# Nanobody substitutions against a Minwuia DUF167 protein

The target is a DUF167 domain-containing protein from an unclassified Minwuia.

Target sequence, possibly a single domain: MLLHLHVSPGASRSRVEDWRTDPDGTQRLRVRVAAPPEKGKANRAVIRLLADVLNVAPRDIEVVRGEISRAKTVQIAGAEAELRRLLPPQPPSGAQ

Starting nanobody, numbered sequentially: QVQLVESGGGLVQPGRSLRLSCAASGYDISKDSNAWYRQAPGKQRELVASILPLEMEVYADSVKGRFTISRDNGKNTVYLQMNSLKPEDTAVYYCNVGNEEYWGQGTQVTVSS

Modelled complex:
């Protein structure tokens, strides 16, 4: 499963927040992490947070895009339908 | 067979509180994220709040600090406590489980002076 994120470092507590839609239509799950913005520390905190939320091993999660950006994409091993049941519901992508 | 029954809606004055309930049967709500949505006339259905299996609570910015989602796993019931209600909170409120798979019929909330 690919999951697009908006990451806010330096929070008091790591947590998942709501979905946001970027101007280009990309839906991103907002996350806050209790880690400094230093390279690698925020990414490890994101992986640990998502591993707990999704009930998977940290090794099952890889940052595949935006390693040094707040706008990140992670690849998560597992059945997508089961993983999505553990996240906040994603808004519909289109108005039809 | 899965059934979701919402209750607790009504007509209230601005600044008042309501508590919505969603009683589930035929589905264990503790396994998945649960959510409250709302839909105002002429608008798209929007997420209001969600509660994850780890008890992490997620809120839309428009309701943060005013609304609280909770659940009682022993009663298989999800709640939405709505405080400091505003006219813009007027909508039909829907319970959702199973990541949009199962929906209640909705309960009307009207906030009007």
């Amino acid at each position: 499963m690919l999951l697009h994120l908006h990451v806010s470092p330096g929070a008091s507590r790591s947590r998942v927040e709501d979905w946001r839609t970027d101007p280009d239509g990309t839906q991103r799950l907002r996350v806050r992490v209790a880690a400094p913005p230093e390279k690698g520390k925020a990414n490890r905190a994101v992986i640990r947070l998502l591993a707990d939320v999704l009930n998977v091993a940290p090794r099952d999660i890889e940052v595949v895009r935006g390693e040094i950006s707040r706008a990140k994409t992670v690849q998560i091993a597992g059945a997508e339908a089961e993983l999505r049941r553990l996240l906040p519901p994603q808004p519909p992508s289109g108005a039809q | 067979q899965v059934q979701l029954v919402e209750s607790g809606g009504g007509l209230v004055q601005p600044g008042r509180s309501l508590r919505l309930s969603c009683a589930a049967s035929g589905y264990d709500i503790s396994k998945d994220s649960n959510a409250w949505y709302r839909q105002a006339p002429g608008k798209q259905r929007e997420l209001v709040a969600s509660i994850l299996p780890l008890e992490m609570e997620v809120y839309a910015d428009s309701v943060k600090g005013r609304f609280t989602i909770s659940r009682d796993n022993g009663k298989n019931t999800v709640y939405l406590q709505m405080n400091s209600l505003k006219p813009e909170d007027t909508a039909v409120y829907y319970c959702n489980v199973g990541n949009e798979e199962y929906w209640g019929q909705g309960t009307q909330v009207t906030v009007s002076s």

Every structure and binding outcome here is a computed prediction, and none has been measured.

## The binder loops facing Arg85 and the prolines

True or false: changing the binder's tyrosine 27 to asparagine and serine 50 to asparagine weakens predicted binding relative to the starting design.

True, and by a wide margin. Tyr27 in CDR1 hydrogen-bonds to target Arg85, while Ser50 in CDR2 rests against target Pro88. Asparagine may be too short for the first role and too bulky for the second, though the variant has no reliable pose to show it. The starting design remains the current lead.

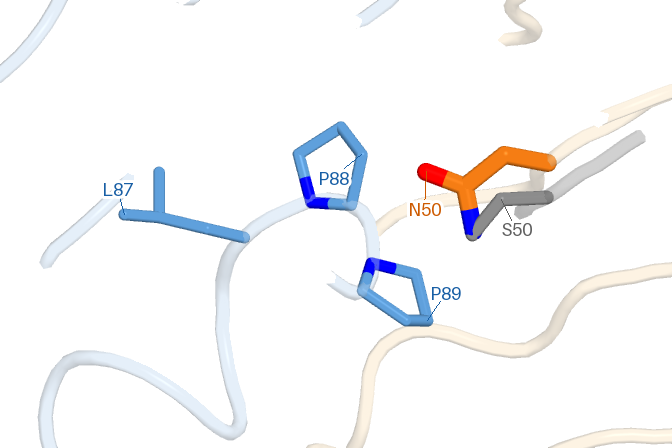
Serine 50 to asparagine near target Leu87, Pro88 and Pro89, with the old side chain gray, the new one orange and target residues blue. Only one of the repeated predictions is pictured each time, with dashes for its possible hydrogen bonds; a bond that most other predictions lack is treated as absent in the text.

Is binding preserved, improved or reduced following valine 58 to leucine and asparagine 96 to glutamate?

Sharply reduced, in the prediction, so both are dropped. Val58 in CDR2 lies against target Glu17, Asp18 and Pro88, and Asn96 in CDR3 grazes target Pro89. No dependable complex emerges, but leucine could crowd its site, and glutamate would bring charge beside a nonpolar ring.

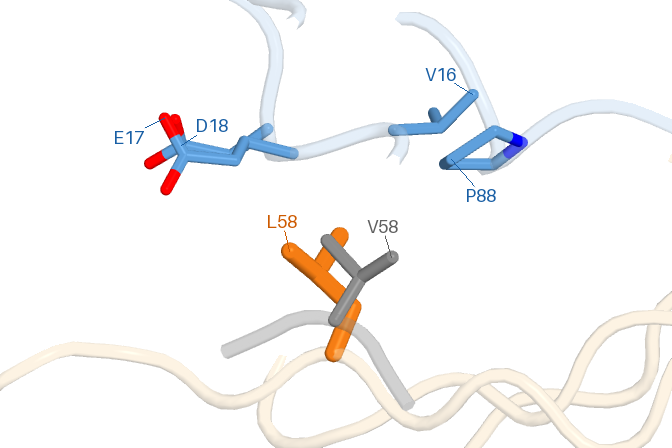
Valine 58 to leucine, with target Val16, Glu17, Asp18 and Pro88.

Might a variant combining tyrosine 27 to valine, serine 33 to tyrosine, serine 50 to tyrosine and leucine 54 to phenylalanine bind more poorly?

Yes, far poorer binding is expected, and the current lead stands. Ser33 in CDR1 hydrogen-bonds to the backbone of target Arg85 and Leu87, and Leu54 in CDR2 meets Asp52 and Val53 on a target helix. Rings replacing two small serines may obstruct this close approach, although the uncertain pose singles out no substitution.

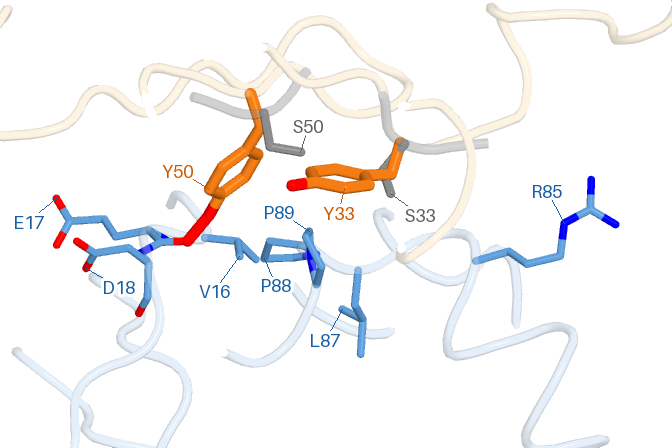
Serine 33 to tyrosine and serine 50 to tyrosine, with target residues including Arg85, Leu87, Pro88 and Pro89.

Does the variant with serine 50 to asparagine and asparagine 99 to tyrosine bind the target more tightly than the current lead?

No; predicted binding is much weaker, and neither is kept. Asn99 in CDR3 sits against Arg84 and Arg85 near the end of a target helix. Tyrosine may not fit there, but Asn50 could equally explain the lack of a credible pose.

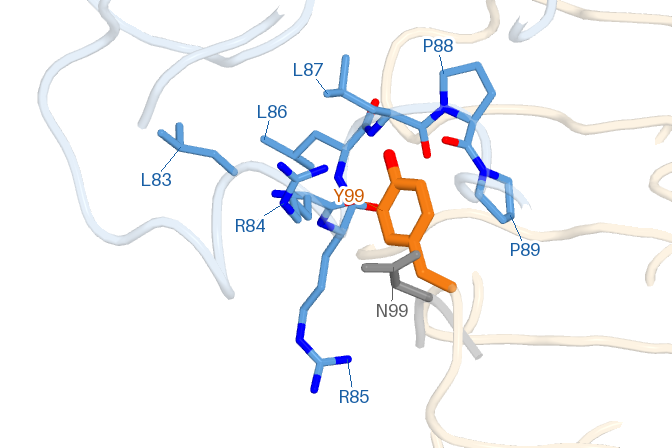
Asparagine 99 to tyrosine, overlaid on the earlier design's pose, with target Leu83 through Pro89.

True or false: the variant with tyrosine 27 to tryptophan and serine 33 to valine binds less tightly than the current lead.

False; it is predicted to bind far more tightly and becomes the current lead. Trp27 lies against target Arg85 where tyrosine made a hydrogen bond. Val33 keeps the backbone-to-backbone bond with Arg85 and trades serine's other hydrogen bonds for packing against target Arg85, Leu87 and Pro89. A compact nonpolar group plausibly suits this patch, though the two substitutions share the credit.

Elsewhere, binder Asn99 gains a hydrogen bond to the target Arg84 backbone. Binder Ala35 and Ser50 loosen from the prolines, and Asp61 loses its salt bridge to target Arg30.

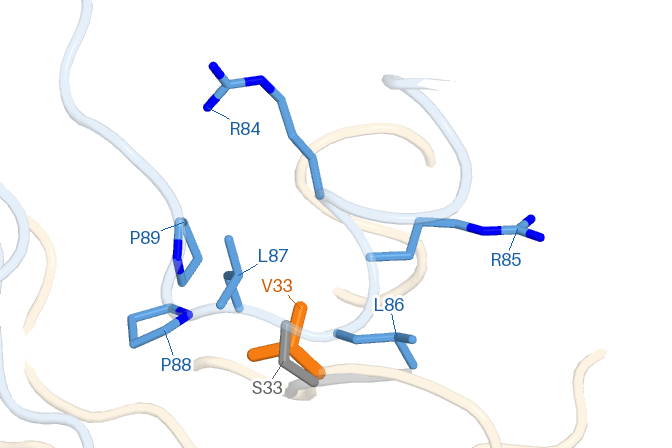
Serine 33 to valine, with target Arg84 through Pro89.

## CDR2 and CDR3 across the target's strand and helix

Is binding preserved, improved or reduced following serine 50 to phenylalanine and methionine 56 to phenylalanine?

Greatly reduced, according to the model, so the current lead is unchanged. Ser50 now only brushes the target prolines, while Met56 in CDR2 lies against target Arg15, Val16 and Val53. With no trustworthy pose, one can only suspect that rigid rings fit badly where a small residue and a flexible one sat.

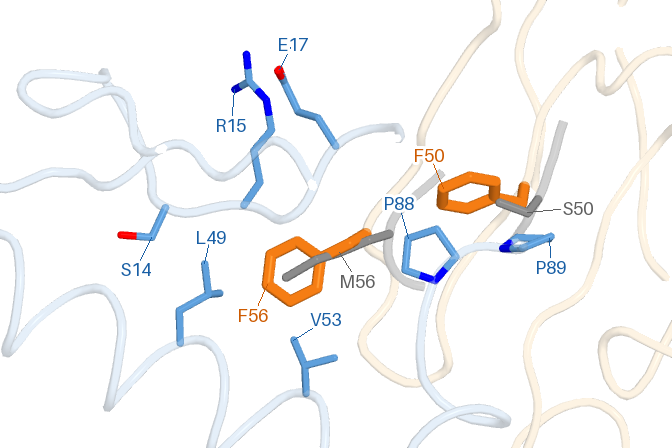
Methionine 56 to phenylalanine and serine 50 to phenylalanine, with target residues including Arg15, Val53, Pro88 and Pro89.

Might leucine 52 to phenylalanine with valine 58 to aspartate make binding poorer?

Yes, much poorer binding is expected, and the pair is discarded. Leu52 in CDR2 nestles among target Val16, Leu87 and Pro88, where a ring may be too large. Asp58 would face the like charges of target Glu17 and Asp18. Either could account for the failure to dock convincingly.

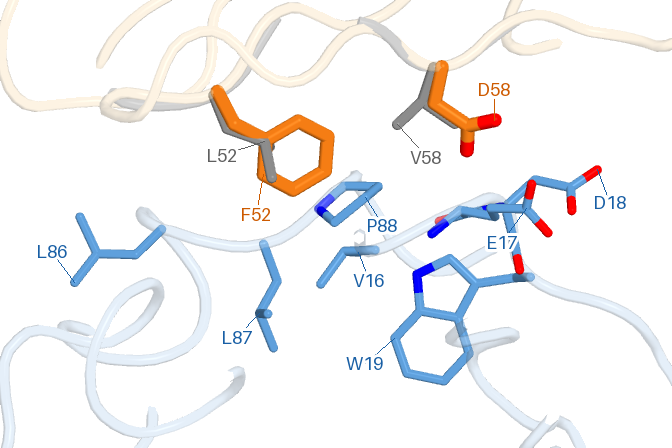
Leucine 52 to phenylalanine and valine 58 to aspartate, overlaid on the earlier design's pose, with target residues including Val16, Glu17, Asp18 and Leu87.

Does the variant with serine 50 to glutamine and glycine 98 to valine bind more tightly than the current lead?

No; modelled binding is far weaker, and it is set aside. Ser50 skims the target prolines, and Gly98 in CDR3 skims target Arg85. Such light contacts do not explain the loss of a clear pose, though both sites may lack room for larger side chains.

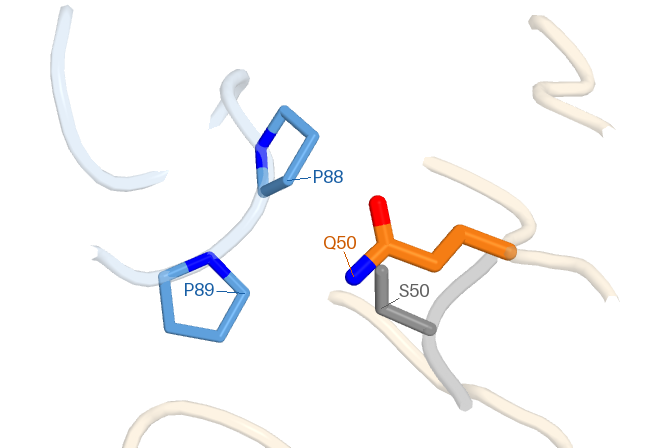
Serine 50 to glutamine, with target Pro88 and Pro89.

True or false: lysine 31 to glutamate with asparagine 99 to aspartate gives looser binding than the current lead.

True; the predicted drop is large, and neither is retained. Lys31 in CDR1 hardly reaches target Leu86, whereas Asn99 packs against target Arg84 and Arg85 and bonds to the Arg84 backbone. Acids might seem suited to an arginine-rich area, but aspartate lacks asparagine's side-chain hydrogen-bond donor. That explanation is tentative, since the variant's placement is unresolved.

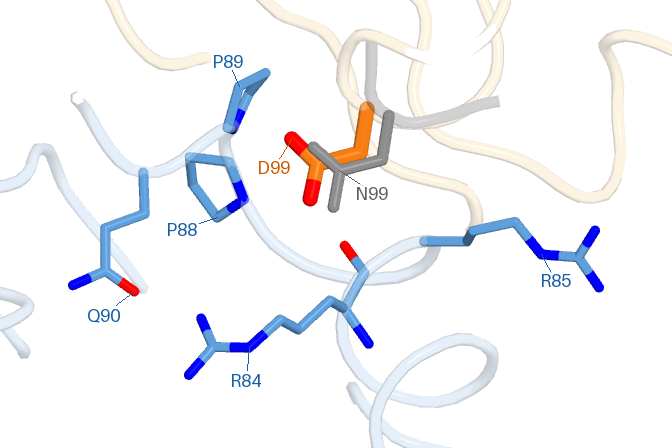
Asparagine 99 to aspartate, overlaid on the earlier design's pose, with target residues including Arg84, Arg85 and Pro89.

Is binding preserved, improved or reduced following aspartate 32 to valine, leucine 52 to isoleucine, glutamate 57 to aspartate and glutamate 100 to glycine?

Improved, by prediction, and all four enter the current lead. Val32 in CDR1 packs against target Arg85, as aspartate did. Ile52 keeps target Leu87 and Pro88 and exchanges Val16 for Val53 and Leu86. Asp57 in CDR2 retains a backbone hydrogen bond to target Arg15 and adds a salt bridge to it. Gly100 in CDR3 gives up faint contact with target Pro89 and Gln90.

Binder Ser50 and Asn99 settle against Pro89, and Asn99 bonds to the target Leu87 backbone while losing its packing on Arg84 and Arg85. Binder Val58 leaves Pro88. The salt bridge and broader nonpolar contact are plausible contributors, but neither is tested alone.

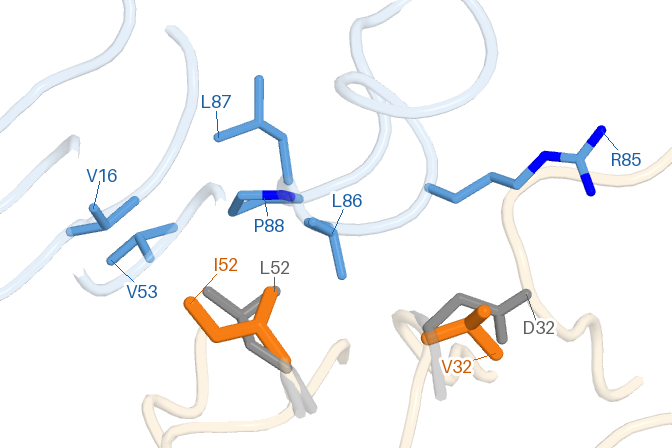
Leucine 52 to isoleucine and aspartate 32 to valine, with target residues including Val53, Arg85, Leu86 and Leu87.

## The nonpolar patch around target Val53 and Leu87

Might isoleucine 52 to lysine with leucine 54 to glutamine make binding poorer?

Yes, a steep decline is expected, so the current lead holds. Ile52 is surrounded by nonpolar target residues, and Leu54 covers target Asp52 and Val53. No reliable pose results, perhaps because charged and polar groups would have to shed water without finding enough partners.

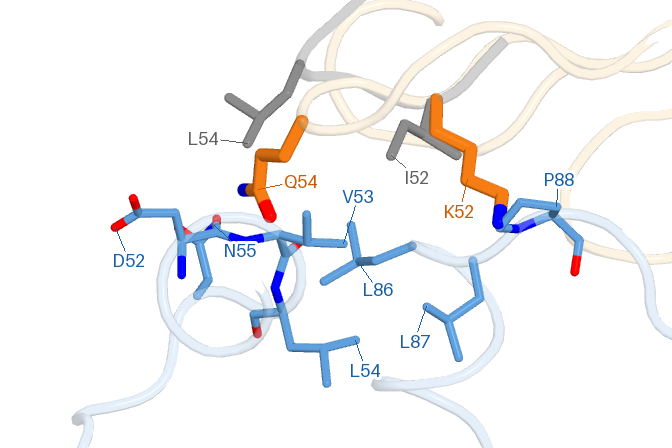
Isoleucine 52 to lysine and leucine 54 to glutamine, overlaid on the earlier design's pose, with target residues including Asp52, Val53 and Leu87.

Does the variant with isoleucine 52 to proline and methionine 56 to leucine bind more tightly than the current lead?

No; computed binding is much weaker, and both are rejected. The variant cannot be placed with confidence. Proline could distort CDR2 and shrink its contact with target Leu86 through Pro88, while branched leucine may not follow methionine's path beside target Arg15, Val16 and Val53.

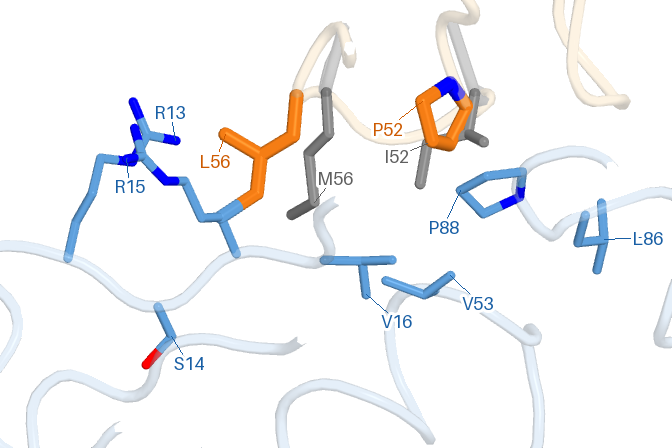
Methionine 56 to leucine and isoleucine 52 to proline, with target residues including Arg15, Val16, Val53 and Leu86.

## The loops around target Arg85 and the interface edges

True or false: combining tryptophan 27 to phenylalanine, valine 32 to isoleucine, serine 50 to leucine and glycine 98 to tyrosine weakens binding.

True; it is predicted to be far weaker, and none carries forward. Trp27 and Val32 lean on target Arg85, Gly98 grazes it, and Ser50 meets target Pro89. The first two substitutions are conservative, so added bulk at 50 and 98 seems the likelier cause, though no firm pose confirms this.

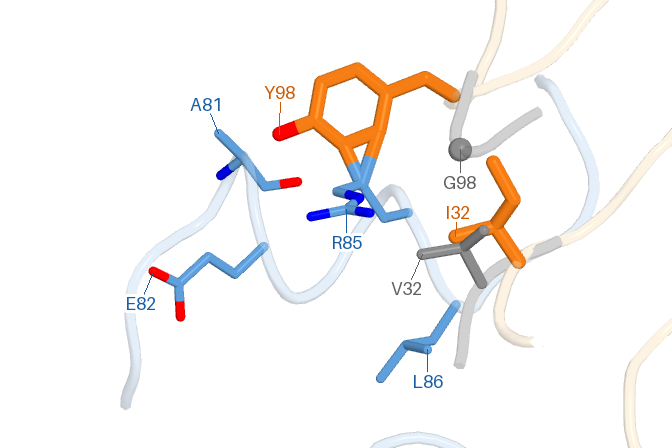
Glycine 98 to tyrosine and valine 32 to isoleucine, with target Ala81, Glu82, Arg85 and Leu86.

Is binding preserved, improved or reduced following serine 50 to asparagine and asparagine 99 to arginine?

Heavily reduced in the model, leaving the current lead in place. Both original residues touch target Pro89, and Asn99 bonds to the backbone of target Arg84 and Leu87. Arginine would add bulk and positive charge near two target arginines. However, Asn50 again accompanies an unresolved pose, so the cause is ambiguous.

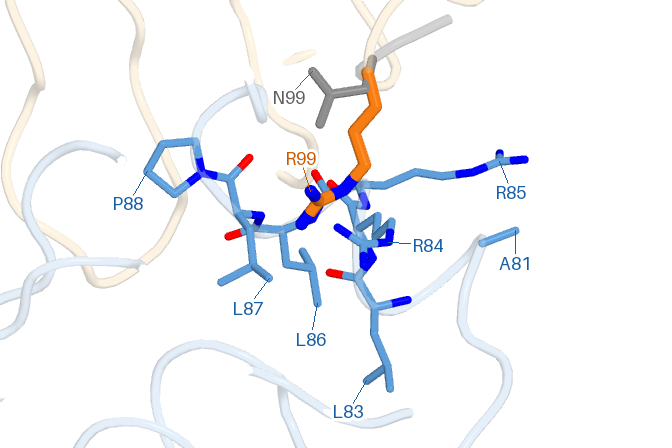
Asparagine 99 to arginine, overlaid on the earlier design's pose, with target residues including Arg84, Arg85 and Leu87.

Might lysine 31 to arginine, valine 33 to alanine, valine 58 to asparagine and asparagine 99 to glycine together make binding poorer?

Yes, poorer binding is expected, and the variant is not adopted. Arg31, like lysine, scarcely meets target Leu86. Ala33 keeps the backbone bond to target Arg85 but loses packing against Arg85 and Leu87. Gly99 forfeits asparagine's hydrogen bonds and Pro89 contact, and binder Leu47 and Ser50 also leave Pro89. Asn58 adds hydrogen bonds to the backbone of target Val16 and Glu17, and Met56 reaches target Leu49, but these gains apparently fall short of the losses.

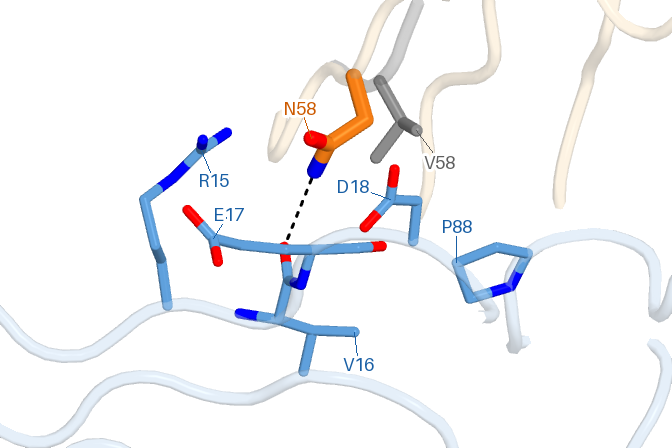
Valine 58 to asparagine, with target Arg15 through Asp18 and Pro88.

Does the variant with tryptophan 27 to threonine and leucine 54 to methionine bind more tightly than the current lead?

Yes, it is predicted to bind more tightly and takes over as the current lead. Thr27 makes no lasting target contact, so tryptophan's packing on Arg85 appears dispensable. Met54 covers target Asp52 and Val53, as leucine did. These contacts alone do not explain the gain, which may reflect a wider adjustment. Binder Val33 regains target Pro89, Val58 regains Pro88, and Glu101 forms a salt bridge with Arg85, while Asn99 releases Leu87 and Pro89.

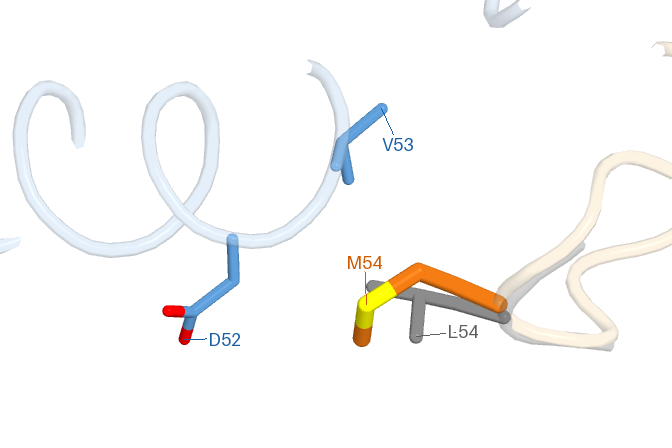
Leucine 54 to methionine, with target Asp52 and Val53.

True or false: valine 33 to aspartate with methionine 56 to isoleucine gives looser binding than the current lead.

True; predicted binding falls sharply, and neither is kept. Val33 packs against target Arg85, Leu87 and Pro89, so aspartate would put charge into a largely nonpolar site. Isoleucine may be too branched for Met56's place by target Val16 and Val53. Without a dependable pose, both ideas remain inferences.

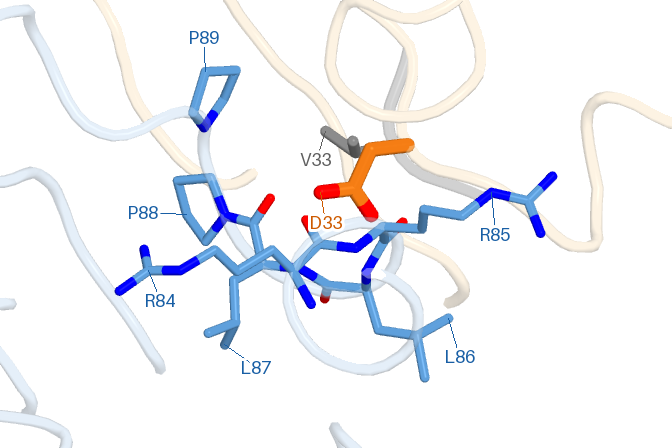
Valine 33 to aspartate, overlaid on the earlier design's pose, with target Arg84 through Pro89.

## What the target favors

The best design carries Thr27, Val32, Val33, Ile52, Met54, Asp57 and Gly100. It has a confidently modelled interface and is predicted to bind far better than the starting nanobody.

Final sequence: QVQLVESGGGLVQPGRSLRLSCAASGTDISKVVNAWYRQAPGKQRELVASIIPMEMDVYADSVKGRFTISRDNGKNTVYLQMNSLKPEDTAVYYCNVGNGEYWGQGTQVTVSS

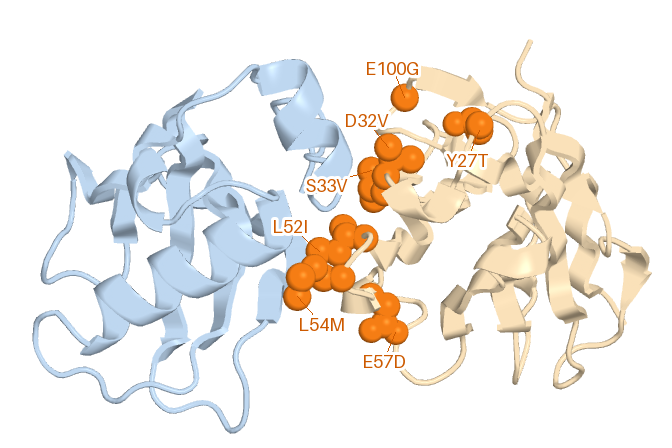
The final complex, with the target pale blue, the binder pale orange and side chains that differ from the start as orange spheres.

The predictions favor compact nonpolar side chains against target Arg85 through Pro89: valine at binder positions 32 and 33, with a backbone bond from 33 to Arg85, and isoleucine at 52. Binder Pro53 and Leu47 add contacts with Leu86 and Pro89. Flexible methionines at 54 and 56 suit target Val53, and Val58 covers Glu17, Asp18 and Pro88.

Around this core, they favor acids that pair with target arginines: binder Asp57 with Arg15, Asp61 with Arg20 and Glu101 with Arg85. Position 27 needs no aromatic ring.

They argue for keeping binder Ser50 and Gly98 small, retaining Met56 and Asn99, and avoiding charges or aromatic rings at 33 and 52 and an acid at 58. Because every variant combines substitutions, these preferences are patterns rather than isolated effects.